# Reviewing a minibinder for ribosomal protein bS6

The target is small ribosomal subunit protein bS6 from Nitrospirota.

Target sequence: MNIYESMIILNAAISDEEADTAVTRIKDLITGQGGEVLKVDVWGRRKLSYEIKKQKKGLYVLLFYKAPASTIRKLEELFKVFDTVVKYIIFRLGRKQVQNLEKAEPATETPAEQKIQG

Starting binder, 77 residues: GEENPFAMVIDVDDPEAQKLLRKLFVIMVALEDAEEISEEELDEFEKTVKDLMKIIGPDHPAVIYYYEKFMEFRKQQ

Predicted complex (target, then binder):
């Protein structure tokens, strides 16, 4: 079992309902392989945090999940035939990043001598 | 079938590197789709690749891939 993060760009022309259906199909594939979806974060069609003016029209979905490595090939096969998926990228997370994700808040922003809030 | 430009699975051990990799992916997609490449977006892309390189090193496949992408975009200017 590995921990993964995937950023998936869905076609901007689909409705919110179609987007939910697409996300559900992806989650079902993961759980069907014995995996677990840890978090789903839908960025929507708005500007990103660094405010890129020329954003591509697309729905950005961020998934965190736990799955056997064999699941990745099946996800890639789904994405290739799934007309809704425009582009994707998959990260395999290391133990340190999994620990940070599970802690929820950034501990590394606290300086040593005064415990300054980050 | 159609190959991916780089490894579809990128190993990420550093939370800051992961953040930069997500940012690079988004900027790259915007630059690939743009009719006119903004110098500001291209500078942002380059800076982000260099910041990533400082964290995970110049030999990491993702750094190599994104640096090559930056050079391609620069040539289209």
């Amino acid at each position: 079992m590995n921990i993964y993060e995937s950023m998936i760009i869905l076609n901007a022309a689909i409705s919110d309902e179609e987007a939910d259906t697409a996300v559900t199909r992806i989650k079902d594939l993961i759980t069907g392989q014995g995996g677990e979806v840890l978090k789903v974060d839908v960025w929507g069609r708005r500007k990103l945090s660094y405010e890129i003016k020329k954003q591509k029209k697309g729905l950005y979905v961020l998934l965190f999940y736990k799955a056997p490595a064999s699941t990745i090939r099946k996800l890639e096969e789904l994405f290739k035939v799934f007309d809704t998926v425009v582009k994707y990228i998959i990260f395999r997370l290391g133990r340190k990043q999994v620990q940070n994700l599970e802690k929820a808040e950034p501990a590394t922003e606290t300086p040593a001598e005064q415990k300054i809030q980050g | 079938g159609e190959e991916n430009p780089f490894a579809m699975v990128i190993d990420v051990d550093d939370p800051e590197a992961q953040k930069l990799l997500r940012k690079l992916f988004v900027i790259m997609v915007a630059l690939e789709d743009a009719e006119e490449i903004s110098e500001e977006e291209l500078d942002e892309f380059e800076k982000t690749v260099k910041d990533l390189m400082k964290i995970i090193g110049p030999d990491h496949p993702a750094v190599i891939y994104y640096y090559e992408k930056f050079m391609e975009f620069r040539k289209q200017q």

The binder lays its N-terminal loop along a target strand, with I10 and V12 making backbone hydrogen bonds to target I90, R92 and G94. Its first helix crosses the adjoining sheet, covering target M7, I9, I89 and F91. All structures and effects here come from prediction, not measurement, and real binding may differ.

Each variant is built from and compared with the template, the best design so far.

## The first helix and the loop leading into it

The first variant combines V26→M and E44→D. V26 rests on target M7, I52 and Y60, while E44 has no steady partner. Predicted affinity is essentially unchanged, and the template stays. Methionine also reaches target L48, but loop contacts with target I90 and F91 lapse.

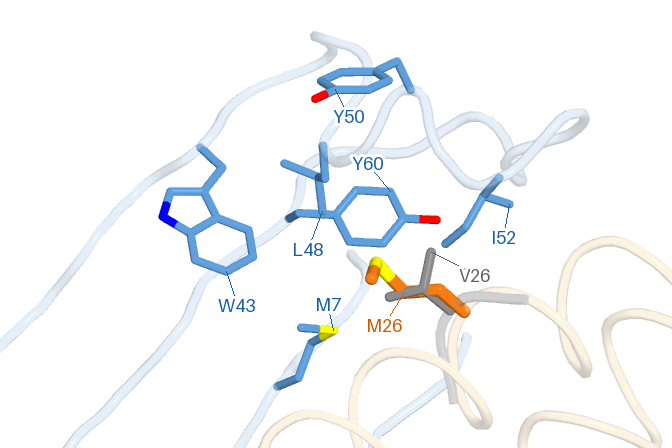
V26→M near target M7, L48, I52 and Y60, with the old side chain gray, the new one orange and target residues blue. Throughout, dashed lines are the polar contacts of just the one model drawn; some don't hold up in repeat predictions, and the text doesn't count them.

V12→Q and F25→E come next. V12 lies against target F91 and Q97, and F25 covers target M7, I9 and K87 through I89. Computed binding goes down sharply, and the model cannot place the binder reliably. Burying a charge on that largely hydrophobic patch is probably costly, though glutamine may share the blame.

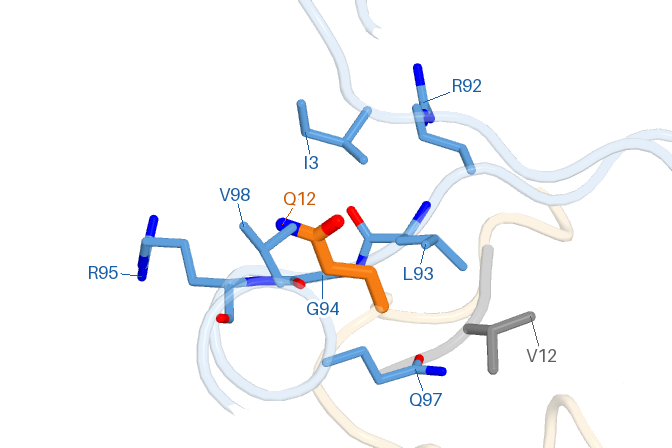
V12→Q, overlaid on the template's pose, near target R92, G94 and Q97.

At the same two positions, with the same starting contacts, another variant makes V12→M and F25→L. Predicted affinity rises, and this becomes the template. M12 keeps target F91 and its backbone bonds, L25 keeps all of phenylalanine's partners, and binder M28 and E41 now touch target K87 and K54, respectively. The patch apparently needs no aromatic ring, but neither mutation can be credited alone.

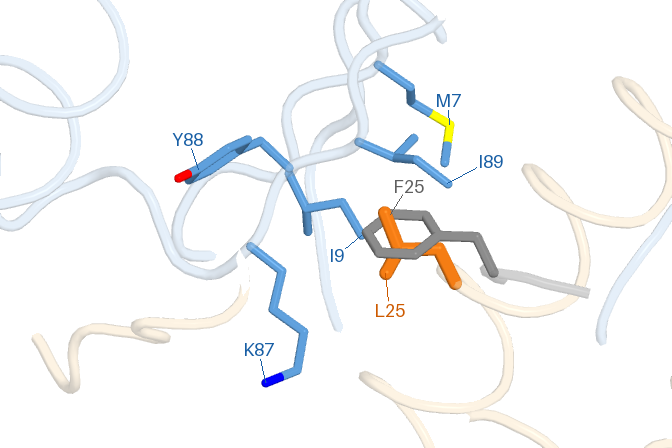
F25→L against target M7, I9, K87, Y88 and I89.

R22→W replaces an arginine that forms a salt bridge with target E5 and lies across target M7 and F91. The mutation is predicted to impair binding severely, leaving no dependable pose. Arginine offers both a flexible hydrocarbon stem and a charged tip; tryptophan loses the charge and may be too bulky.

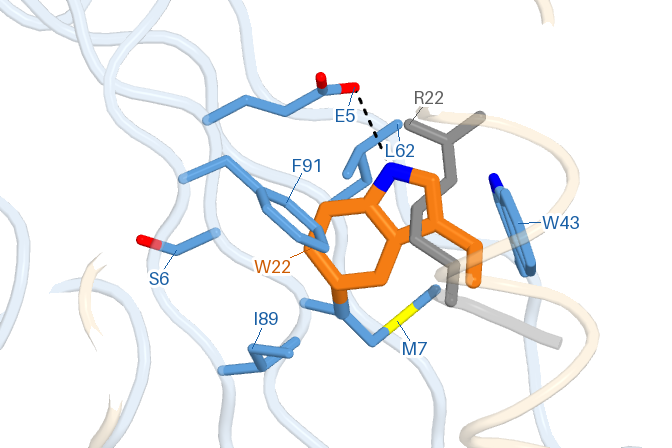
R22→W near target E5, M7, L62 and F91.

One helical turn earlier, Q18→R alters a residue that hydrogen-bonds to target E5 and Q97 and touches target F91. Predicted affinity is much higher, and the template takes the mutation. R18 forms a salt bridge with target E5 while resting on target F91 and L93. A second positive charge beside that glutamate likely outweighs the few contacts lost nearby.

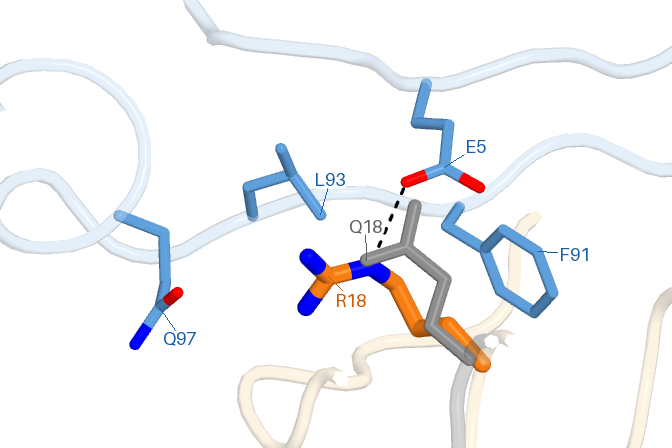
Q18→R among target E5, F91, L93 and Q97.

## The N-terminal loop along the target strand

I10→V is paired with D13→S. I10 sits on target I89 and F91, and D13 hydrogen-bonds to target G94 and Q97. Computed binding goes down. The pose shifts, and although both positions keep their hydrogen bonds, V10 no longer rests on either hydrophobic partner. The shorter side chain is a plausible cause, but is not tested alone.

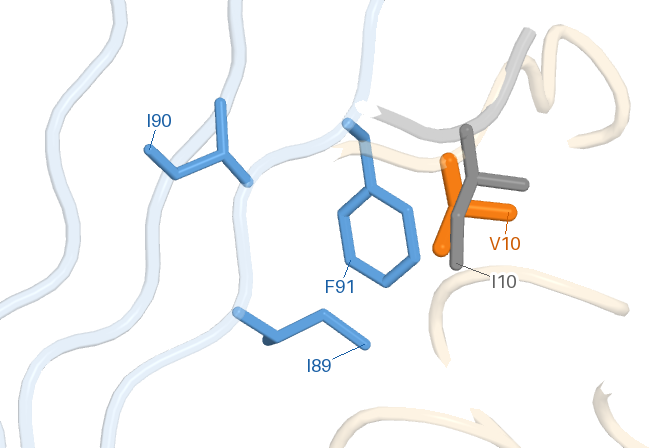
I10→V beside target I89, I90 and F91.

M8→Q changes a residue that only grazes target I90. Predicted affinity holds level, so the mutation is not kept. Glutamine merely brushes target E76 and I90, suggesting that this side chain contributes little.

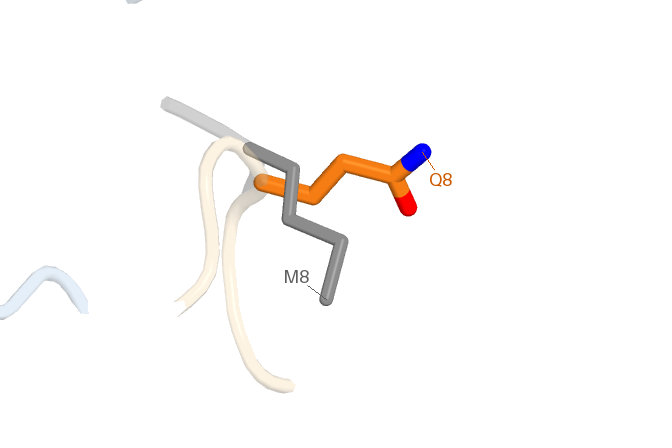
M8→Q, with no target residue close enough to be drawn.

E3→K, M8→A and A30→R change three lightly engaged residues: E3 skims target V86 and K87, M8 target I90, and A30 target Q55. The combination is expected to enhance affinity, and all three enter the template. In a shifted pose, K3 hydrogen-bonds to the backbone of target F79, F82 and V85, lies against target V85, V86 and Y88, and pairs its own backbone with that of Y88. A8 and R30 remain peripheral, while binder E32 loses its salt bridge to target K87. Lysine's amine suits a cluster of backbone carbonyls, making K3 the likeliest contributor, though it is not isolated.

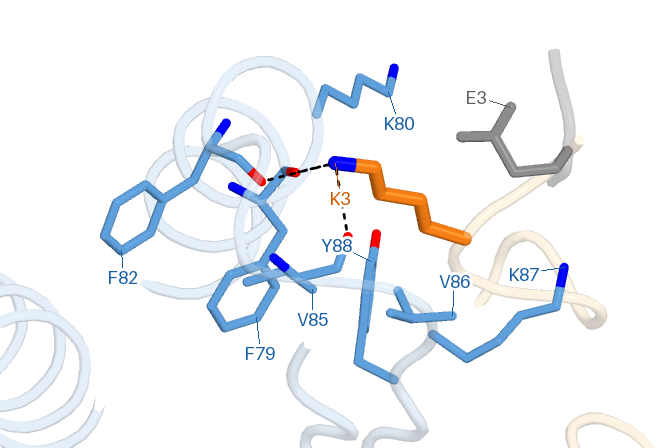
E3→K near target F79, F82, V85 and Y88, with the old binder overlaid on the new pose.

## Hydrophobic contacts across the sheet

V9→Y comes with L21→I. V9 nestles among target Y4, I72, I90 and R92, and L21 leans on target F91. Predicted affinity falls steeply, with no trustworthy pose to inspect. Tyrosine's bulk or isoleucine's branching next to the helix backbone could be responsible; this variant cannot tell them apart.

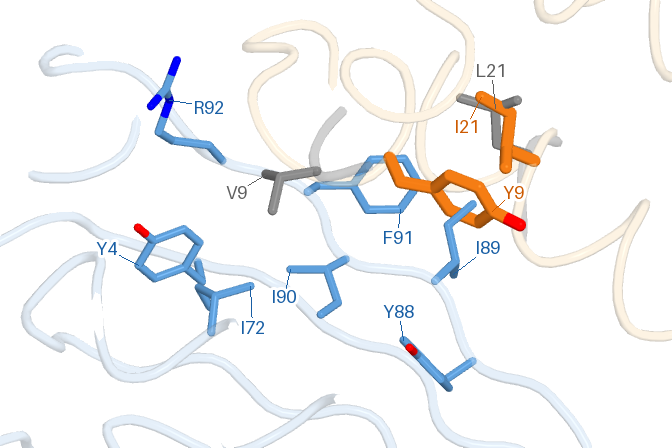
V9→Y and L21→I, overlaid on the template's pose, near target Y4, I72, I90 and F91.

L25→I rearranges the side chain that covers target M7, I9 and K87 through I89. Predicted affinity is lower. Isoleucine retains target I9, K87 and Y88 but misses M7 and I89. As the two residues are isomers, shape probably matters: leucine and phenylalanine both branch farther from the backbone and span the whole patch.

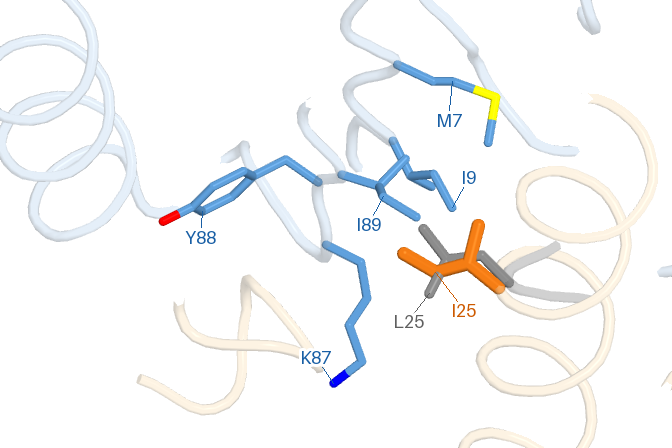
L25→I facing target M7, I9, K87, Y88 and I89.

D13→S returns, now with V26→M. In this template D13 bonds to target G94 and Q97, and V26 touches target M7 and Y60. Computed binding hardly moves, and the template stands. Serine keeps only the G94 bond, while methionine adds target W43. Both positions seem tolerant, which points toward I10→V in the earlier pairing with D13→S.

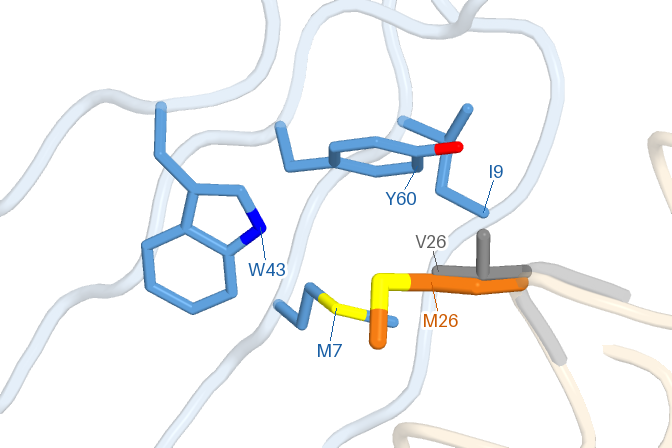
V26→M near target M7, I9, W43 and Y60.

Another variant joins I10→V, V26→M and E44→D. I10 rests on target I89 and F91, V26 on target M7 and Y60, and E44 has no lasting contact. The set is expected to reduce affinity. V10 keeps its partners this time and M26 again reaches target W43, so the contacts do not explain the drop. Still, the other two mutations were neutral together before, and both variants carrying V10 lose ground, which implicates the valine.

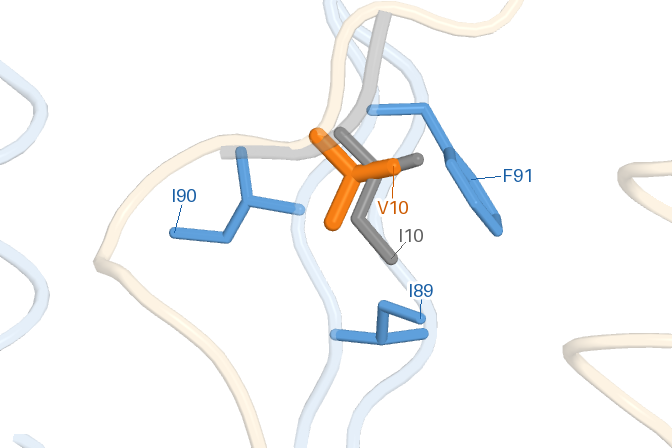
I10→V next to target I89, I90 and F91.

V9→Y is now combined with E44→D, again changing the valine among target Y4, I72, I90 and R92 and the unengaged glutamate. Predicted affinity stays about the same, and neither mutation is adopted. Y9 gives up target Y4 and I72 but keeps I90 and R92, adding a hydrogen bond to the latter. Tyrosine can thus be accommodated, so the earlier steep fall more likely reflects L21→I or that particular combination.

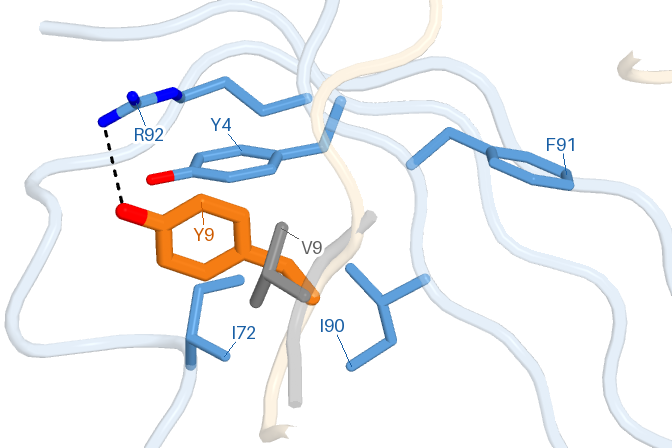
V9→Y near target Y4, I72, I90 and R92.

## Polar contacts around the hydrophobic patch

R18→A and L25→Y change the arginine bridging to target E5 and the leucine spanning target M7, I9 and K87 through I89. Computed binding goes down substantially. The pose shifts, A18 scarcely reaches the target, and Y25 loses target K87 and Y88. The missing salt bridge probably hurts, and tyrosine's hydroxyl may fit poorly where phenylalanine was accepted, but their effects cannot be separated.

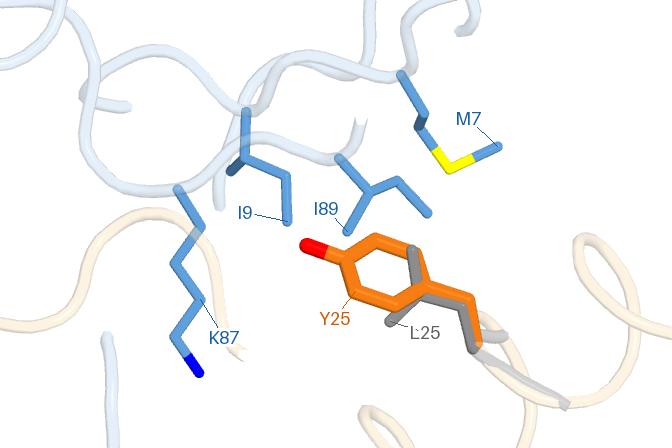
L25→Y near target M7, I9, K87 and I89, with the old binder overlaid on the new pose.

K3→I and D11→Y replace the lysine bonded to the backbone of target F79, F82 and V85 and the aspartate paired with target R92. Predicted affinity is far lower, and no reliable pose emerges. Isoleucine has no amine to donate those bonds and tyrosine has no negative charge, so either loss could loosen the loop.

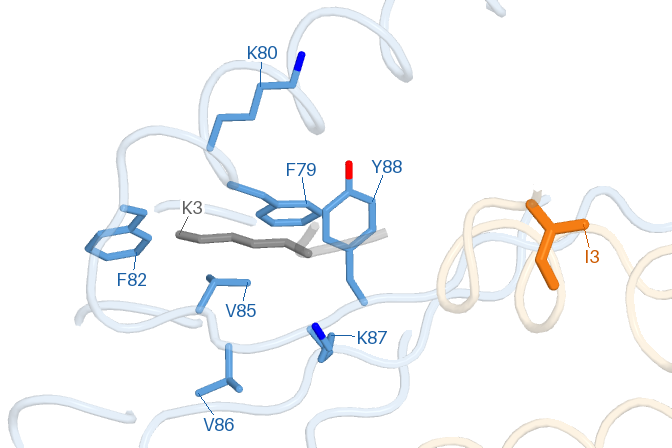
K3→I, overlaid on the template's pose, near target F79, F82, V85 and Y88.

N4→V accompanies R18→L. N4 hydrogen-bonds to target E76 and touches target Y88, while R18 bridges to target E5 and rests on target F91 and L93. The pair is predicted to impair binding greatly. V4 still meets target Y88 and L18 lies on target F91 and Q97, but both bonds to glutamates disappear. Hydrophobic contact seems a poor substitute for them, consistent with the earlier gain from Q18→R.

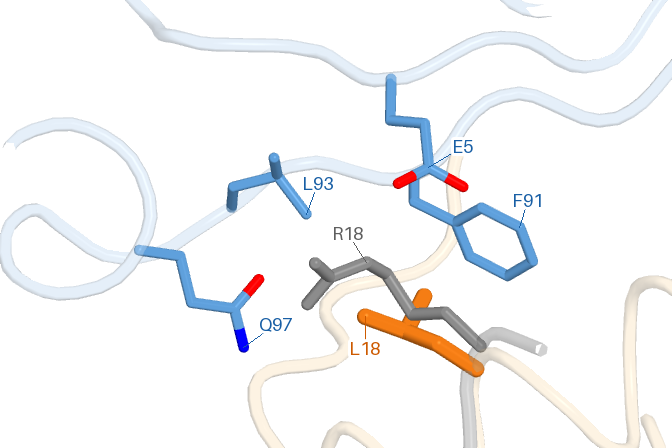
R18→L among target E5, F91, L93 and Q97.

## What the target asks of a binder

The best design carries E3→K, M8→A, V12→M, Q18→R, F25→L and A30→R. Its predicted affinity is much higher than the starting design's, and its interface is modelled with confidence.

Final sequence: GEKNPFAAVIDMDDPEARKLLRKLLVIMVRLEDAEEISEEELDEFEKTVKDLMKIIGPDHPAVIYYYEKFMEFRKQQ

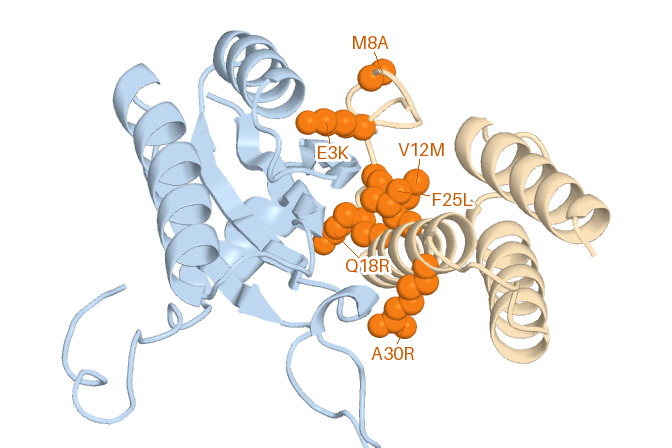
The final complex, with the target pale blue, the binder pale orange and side chains that differ from the start as orange spheres.

The predictions favor a loop that pairs its backbone with target Y88, I90 and R92, together with a helix covering the sheet. The clearest preferences are for arginine at binder positions 18 and 22, both facing target E5, and for leucine over isoleucine at 25, spanning target M7, I9 and I89.

Evidence from combined mutations supports I10, M12 and L21 around target F91. It also favors K3 at the backbone of target F79, F82 and V85, N4 beside target E76, and D11 opposite target R92. Binder positions 8, 9, 13, 26 and 44 appear more forgiving, though added contacts there bring no clear predicted gain.

The predictions argue against trading the polar anchors for hydrophobic residues, shortening I10, or placing isoleucine at 25. With less certainty, they also disfavor isoleucine at 21 and glutamate or tyrosine at 25.